The target is large ribosomal RNA subunit accumulation protein YceD, or possibly one domain of it: MTREEVQVAESTDKRSASTGREAALNLHALDLFEFARTGRQTMGQFDVGELARLAAEVPADAVTLGDYDPALRWHAQGGSVRELQPDGTVLDEPCLRVVVHGAIWLQCQRCMEPFRVPLGIDAEYRIVESDDEADERALDDTSFDVIVGSRQFDFVELIEEELLLSLPLVPKHEVCTQIHESLVTGAAGEHARDPDAEAGESLAGDEVQREHPFAALEVLKGGGPKSGPTH

The starting design is a 78-residue minibinder: MTEQELIEYVRDLFYELKDLGPDYFTLGAARYLLQGVKEHFEEFGAESSEENKQEMLRLKRDIKYLAMKVHREKKAAQ

A model of the two together, with the target as the first chain:
């Protein structure tokens, strides 16, 4: 019996089937501290439809498009970072990197047609044990976000939240390339020529996006607005 | 209003949201606030001082954590 064979047998003994069977993770109840401690790496795919809050943003007619693709491919890497404490000691701090690539189909708020919005997440976290610890870390943490870990961590919820936070609140094409392909001419173009008149009037709808994005935030502070699902 | 004044205003809004309960309003407001910071940084950030850039990055971090915390607490309360 060689030393290598012994080490392999011992390290895969009771918990992890050594021959690859062990990779079955419960992504809704992941031991995140163990994932980080062992430096584990894993990858997979979700469909947007499996993520209920994200799926609610997808217009129903997007799924009938010939290029519709709900796949979100993700990769996660656990690890640790050595951190020097104020008293001179060095502690290993658990961390997680999550990368997500894909797209979501949203409804353009200018032309009302579904369109593809690319999604890309590359997030790095330090993993803390409590909200109190997260608050203590607010002092200097410019390179990592912070998440509260657990031994029953919902990794799927983390990805869904990151994706939701990455969505534009008012989705719009950069250039509305709807359809002038000999389908229904005049459906949008000519009948919309009056929108300019309305826009010239202050259709700014409700609210204006005056000179820059922070102006819209004053509406939020002005008032407990429940003005609906405004953006 | 200067960019620094706007950043301080957003930080004040963040603290107000942090004191609210974990409900749909607070979550939506945090998402909206985060998007406002991101859009400002995208549109004007090339002209920002290094200090203001770092403050905006810290705001994004803090608002994102708040949104995640509020969602977690809201889910647990149901």

The site on the target includes an acidic and hydrophobic helical stretch (E157, L158, E161, E162, L164, L165), strand residues D145 to V148, a helix carrying D131, and a largely greasy patch from F214 to L220. The binder's helices 1 and 2 meet that patch, helix 2 also reaches target L165, and helix 3 faces the acidic side. All structures and outcomes here come from computation, not experiment. Each candidate carries mutations in the binder and is compared with the incumbent, the best design so far.

What is the net effect of L to G at position 34, K to D at 64 and Y to E at 65?

Result: A large predicted loss in binding, with no reliable pose. Binder L34 rests on target L165, K64 pairs with target D145 and E162, and Y65 hydrogen-bonds to target D131. Losing a hydrophobic side chain while adding acids beside acids is a plausible cause.

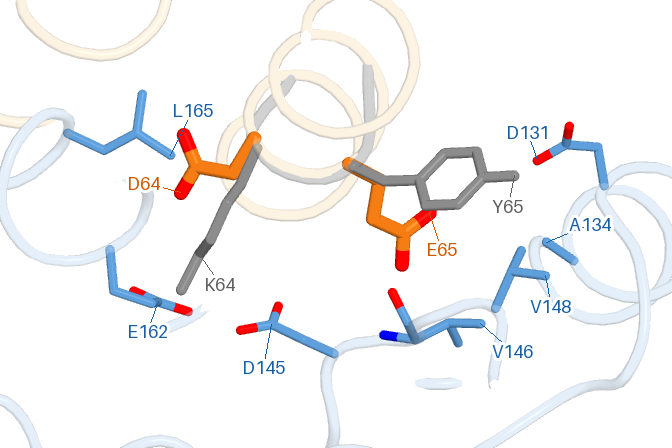
K to D at 64 and Y to E at 65, laid onto the earlier pose near target D131, D145 and E162, with old side chains gray, new ones orange and target residues blue. In every panel, a dashed line is a polar contact in that particular model; the text goes by what most predictions agree on, which may be fewer bonds.

Do K to Y at position 69 and R to V at 72 hurt binding?

Result: Yes, severely in the prediction, and no convincing complex forms. Both original helix 3 residues touch target D131, R72 through a salt bridge. Removing their positive charges together may leave that acid poorly matched.

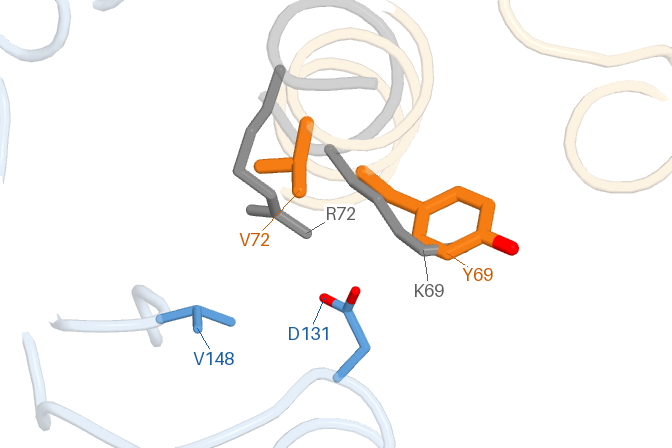
K to Y at 69 and R to V at 72, laid onto the earlier pose near target D131 and V148.

Is there any binding benefit from Y to F at position 9, E to V at 16 and R to N at 31?

Result: None; the set is a predicted liability. On helix 1, F9 trades target E218 and K221 for L217, and V16 makes no lasting contact. On helix 2, the short N31 only grazes target L165, losing arginine's packing and its hydrogen bond to the target L164 backbone.

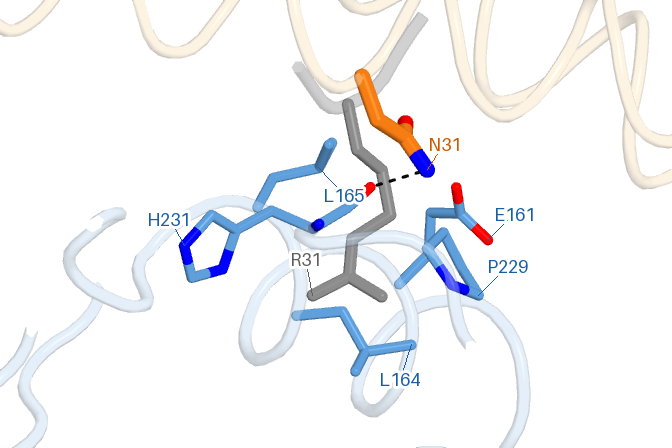
R to N at 31, with target E161, L164 and L165.

Would you expect E to Y at position 39 and R to L at 61 to loosen the binder's hold?

Result: Yes, the modelled hold loosens. Binder Y39 settles against target P213 and L61 against target T142 and D145. Leucine, however, cannot keep arginine's hydrogen bond to the target A138 backbone, and it may suit these polar surroundings poorly.

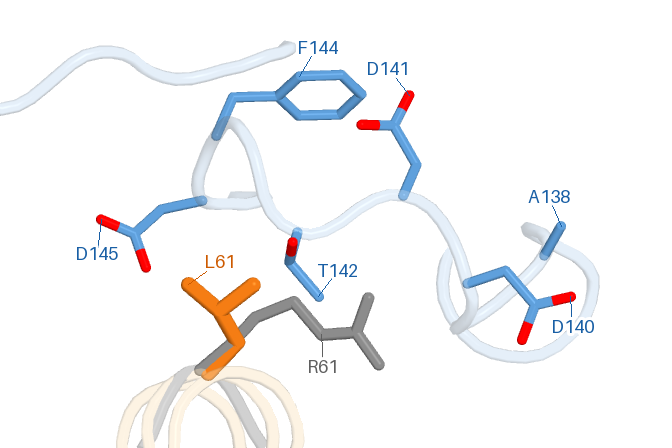
R to L at 61, with target A138, T142 and D145.

What is the net effect of R to F at position 31, L to V at 33 and R to N at 61?

Result: A large computed loss, leaving no dependable pose. The arginines that hydrogen-bond to the target backbone at L164 and A138 are gone, and the side chain lying on target L217 shrinks. Any of these could matter.

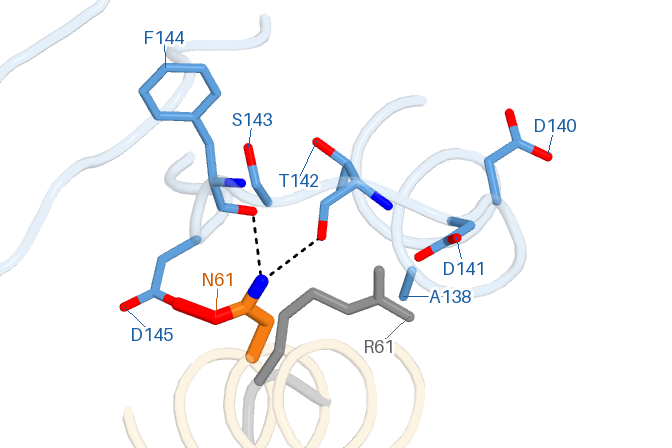
R to N at 61, with target A138, T142 and D145.

Do R to K at position 61, K to R at 64 and A to E at 67 hurt binding?

Result: Yes, predicted binding falls sharply and the pose is uncertain. The swaps at 61 and 64 preserve charge, so suspicion falls on binder E67, which puts an acid where alanine sits on target L165, near E161. It is not tested alone.

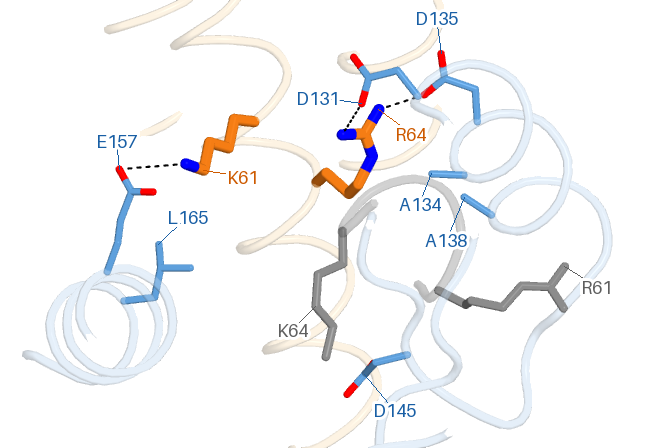
R to K at 61 and K to R at 64, with target A138, D145 and L165.

Is there any benefit from G to M at position 28 and M to F at 68?

Result: Yes, a predicted benefit, and this candidate becomes the incumbent. Binder F68, on helix 3, keeps methionine's contacts with target L158, E161 and E162 and also reaches target Y125, I147 and L165. The ring appears to fill a hydrophobic pocket more fully. Position 28 has no stable target contact either way, though it could help indirectly.

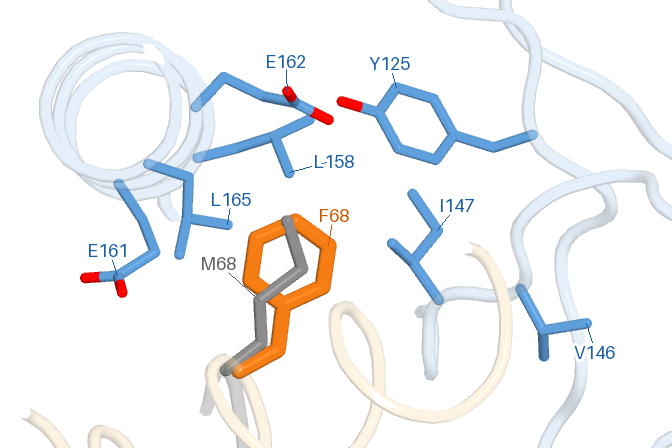
M to F at 68, with target Y125, I147, L158 and L165.

Would you expect D to N at position 62 and L to Q at 66 to loosen the hold?

Result: Yes, greatly, according to the prediction. Binder N62 meets target A138 and Q66 hydrogen-bonds to target D135, but the pose moves. Binder R31 loses the salt bridge it has with target E161 in the incumbent, and binder K38 loses its bond to the target L165 backbone. The new contacts apparently do not compensate.

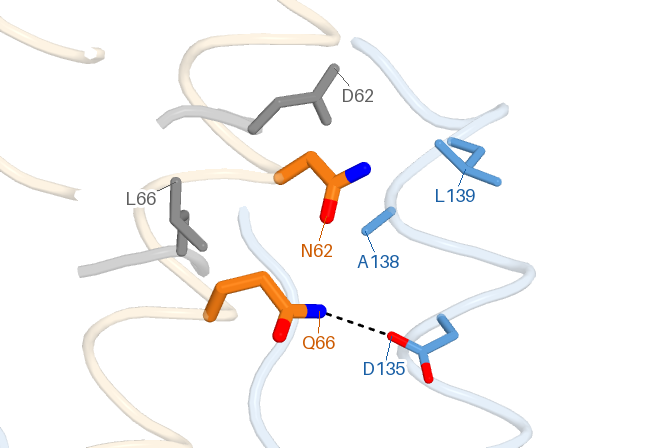
D to N at 62 and L to Q at 66, with target D135 and A138.

What is the net effect of R to E at position 31 and D to T at 62?

Result: A large predicted loss. Binder E31 pairs with target R53 but now sits beside the like-charged target E161 and no longer rests on L164. Binder T62 loses a marginal touch on target A138. The charge reversal may cost more than its new salt bridge returns.

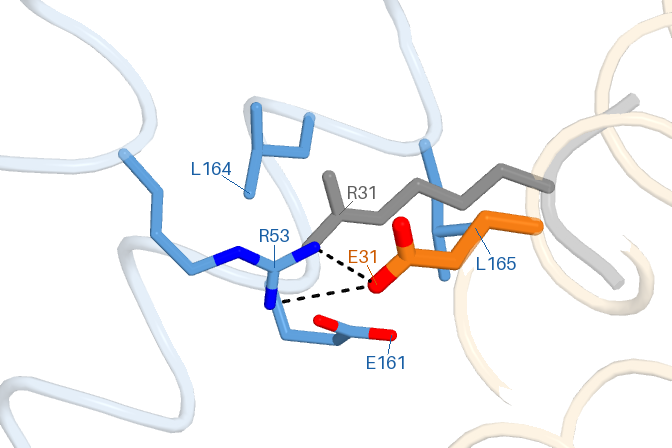
R to E at 31, with target R53, E161 and L164.

Do F to R at position 68 and H to Y at 71 hurt binding?

Result: No, predicted binding is essentially unchanged, and the incumbent stays. Binder R68 gives up most of the pocket packing for salt bridges with target D145 and E162 and a bond to the V146 backbone. Binder Y71 exchanges hydrogen bonds to target R53 and E157 for packing on E161, L164 and L165. The trades seem to balance.

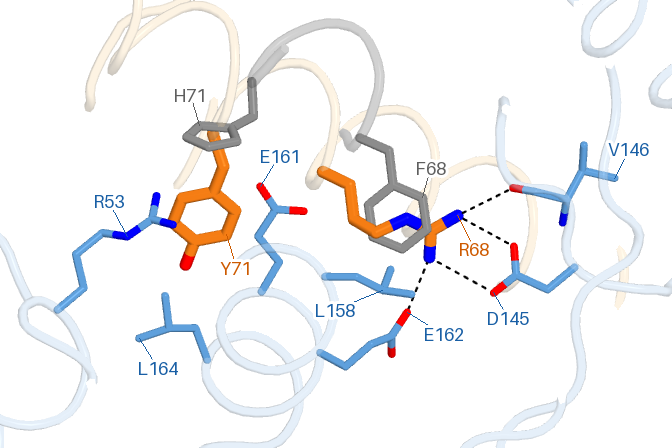
F to R at 68 and H to Y at 71, with target D145, E161, E162 and L164.

Is there any benefit from L to A at position 33, R to Y at 58 and A to Q at 67?

Result: None; together they are a serious predicted liability. Binder Y58 still rests on target D141, and Q67 adds a hydrogen bond to target E161. But A33 no longer reaches target F214 and L217, and that lost hydrophobic contact is one likely cost.

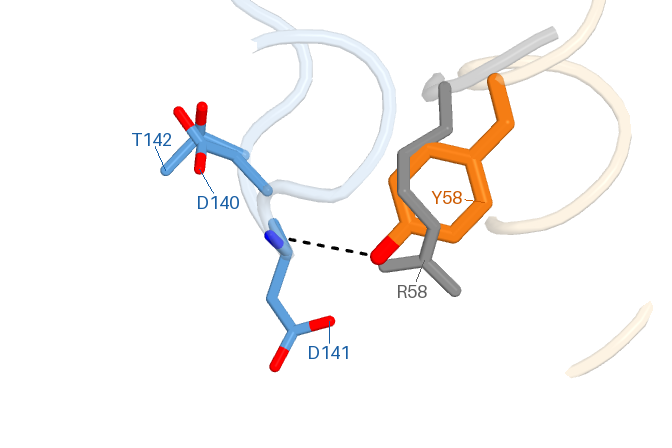
R to Y at 58, with target D140, D141 and T142.

Would you expect H to Q at position 40 and Y to R at 65 to loosen the hold?

Result: Yes, it loosens in the model. Binder Q40 gains contact with target F214, and R65 swaps a hydrogen bond to target D131 for a salt bridge with D135. Meanwhile binder R61 lets go of the target loop from T142 to F144, which may outweigh those gains.

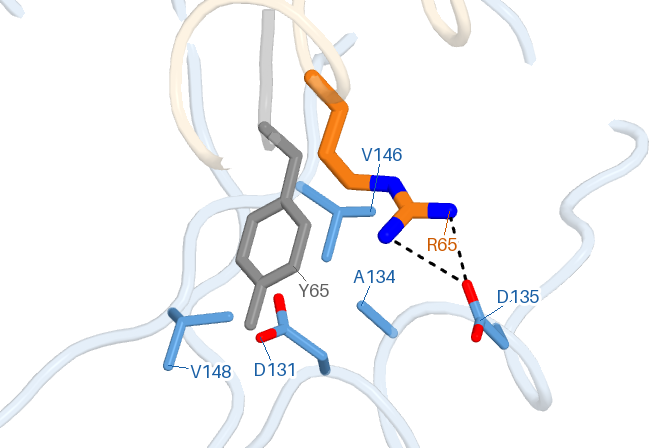
Y to R at 65, with target D131, A134 and D135.

What is the net effect of Y to H at position 9, L to M at 34 and D to E at 62?

Result: A predicted net gain, making this the new incumbent. Binder H9 lies against target K221, whereas tyrosine only brushed F214 and E218. Binder M34 stays on target L165, and E62 still skims target A138. The pose adjusts, and binder R31 exchanges target E161 for E57 and bonds to the L164 backbone, ending its closeness to the positive R53. That may help, but no single mutation can be credited.

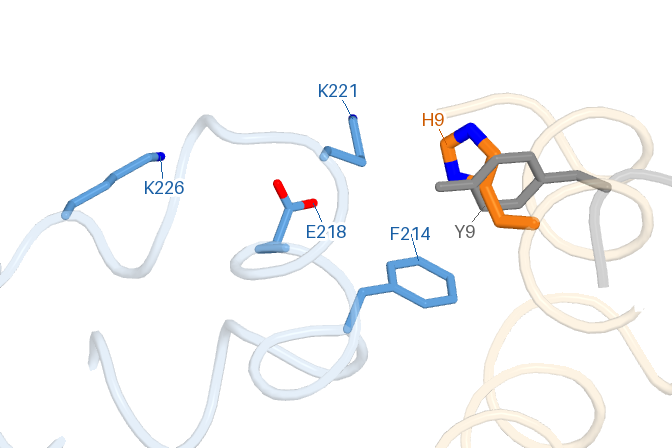
Y to H at 9, with target F214, E218 and K221.

Do A to L at position 30 and H to Y at 71 hurt binding?

Result: Yes, badly in the prediction. Binder L30 finds no lasting partner, and Y71 again leaves target R53 and E157 for E161, L164 and L165. The binder shifts, and its R31 loses target E57 and L164. Since Y71 was tolerated alongside R68, either the bulk at 30 or the different neighbours could be responsible.

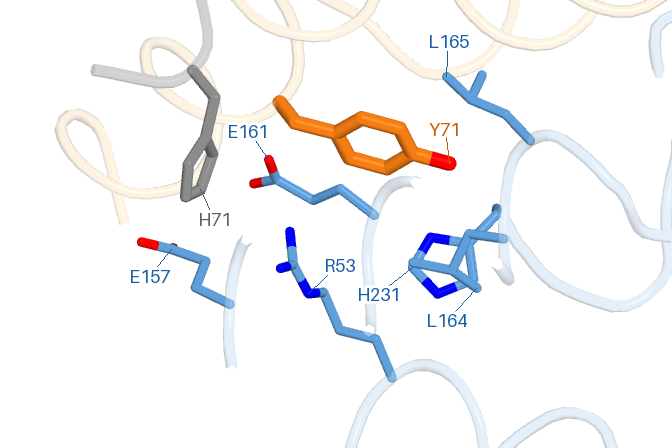
H to Y at 71, with target R53, E157, E161 and L164.

Is there any benefit from A to Y at position 30, E to S at 43 and K to G at 69?

Result: None; the computed loss is large and no credible pose emerges. Binder E43 rests on target F214 and K69 on target D131, and both are shortened. Glycine may also weaken helix 3, while tyrosine may crowd position 30 near target L165.

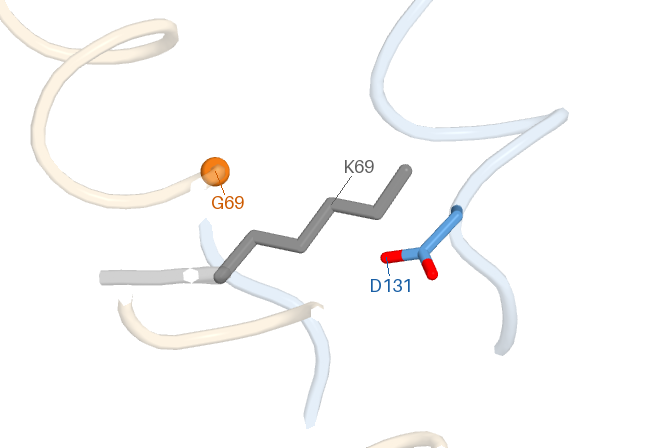
K to G at 69, with target D131.

Would you expect M to V at position 1, L to F at 13 and Y to F at 65 to loosen the hold?

Result: No, the predicted hold is about the same, and the incumbent stays. In a shifted pose, binder V1 picks up target E218 while F13 loses target L220. Binder F65 drops the hydrogen bond to target D131 but spreads across A134, V146 and V148, suggesting that the hydroxyl is dispensable here.

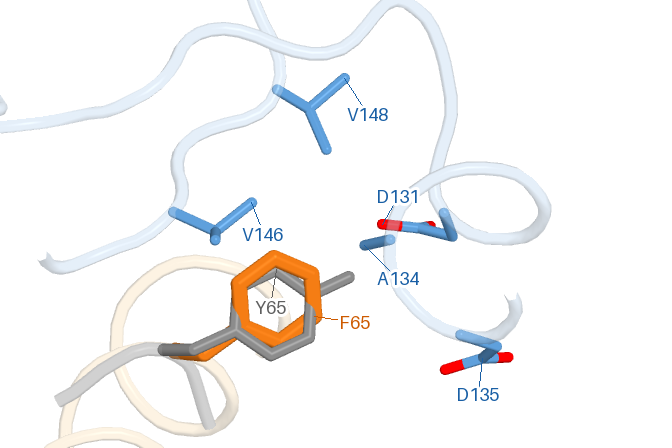
Y to F at 65, with target D131, A134, V146 and V148.

What is the net effect of R to H at position 61, A to R at 67 and R to H at 72?

Result: No net effect is predicted, so the incumbent remains. The pose moves, and binder H61 hydrogen-bonds to target D145 and the T142 backbone. Binder R67 pairs with target E161 but approaches the positive R53, and H72 loses the salt bridge to target D131. Gains and losses appear to cancel.

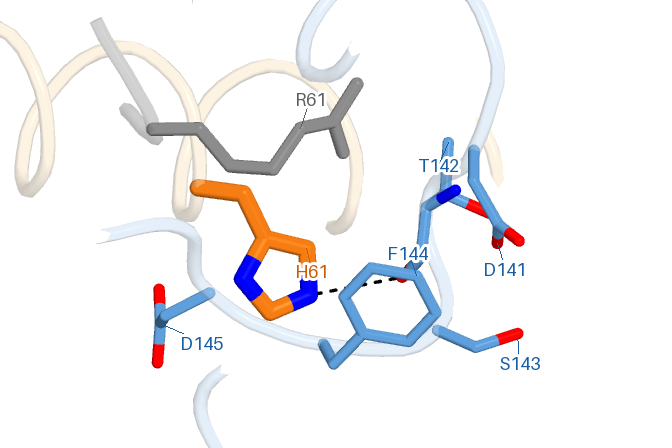
R to H at 61, with target T142, F144 and D145.

Do R to W at position 31 and K to Y at 64 hurt binding?

Result: Yes, predicted binding drops steeply, with no trustworthy pose. Both original binder residues lie on target L165 while their charged tips reach target acids, E57 for R31, and D145 and E162 for K64. Aromatic rings can pack but cannot replace those salt bridges.

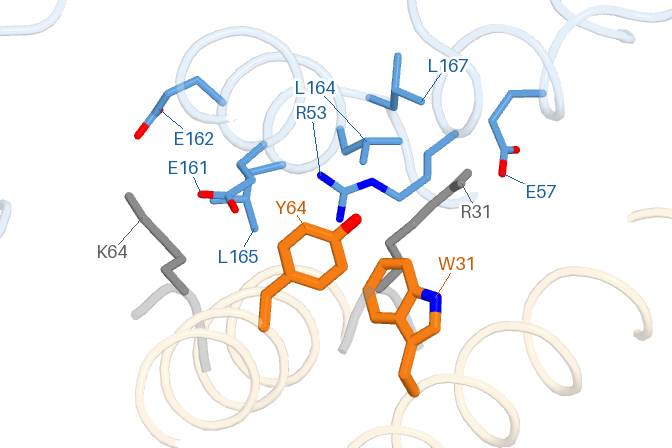
R to W at 31 and K to Y at 64, with target E57, E162 and L165.

The best design overall is the incumbent carrying H9, M28, M34, E62 and F68. It has a confidently modelled interface and is predicted to bind far better than the start: MTEQELIEHVRDLFYELKDLGPDYFTLMAARYLMQGVKEHFEEFGAESSEENKQEMLRLKREIKYLAFKVHREKKAAQ

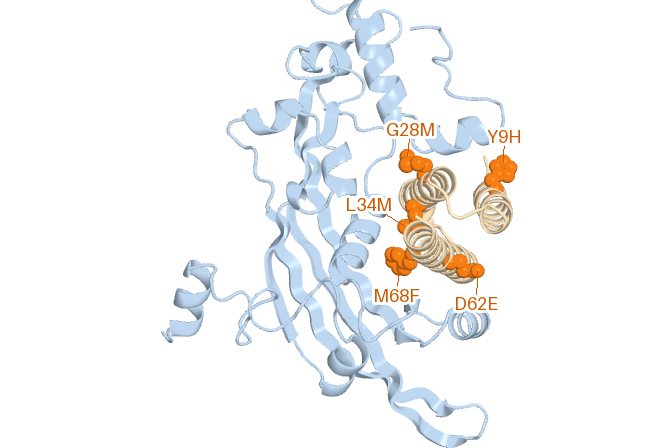
The final complex, with the target pale blue, the binder pale orange and side chains that differ from the start as orange spheres.

The predictions favor a binder that covers the target's hydrophobic surfaces and meets the surrounding acids with positive charge. Phenylalanine at binder position 68 suits the pocket of target Y125, I147 and L158, although arginine is tolerated together with Y71. Binder M34 and A67 cover target L165, while L6, L13 and Y32 cover the patch from target F214 to L220. An aromatic ring suits position 65, and histidine at 71 offers a hydrogen bond to target E157.

Long, basic side chains are favored at binder positions 31 and 64, where every candidate that replaces R31 or K64 fares worse, even one with arginine at 64. Binder K69 and R72 face target D131, and K75 pairs with target D154 and E157. The predictions argue against acids at binder positions 31, 64, 65 and 67, bulk at 30, and smaller side chains at 33. Because these mutations always come in groups, each caution is an inference.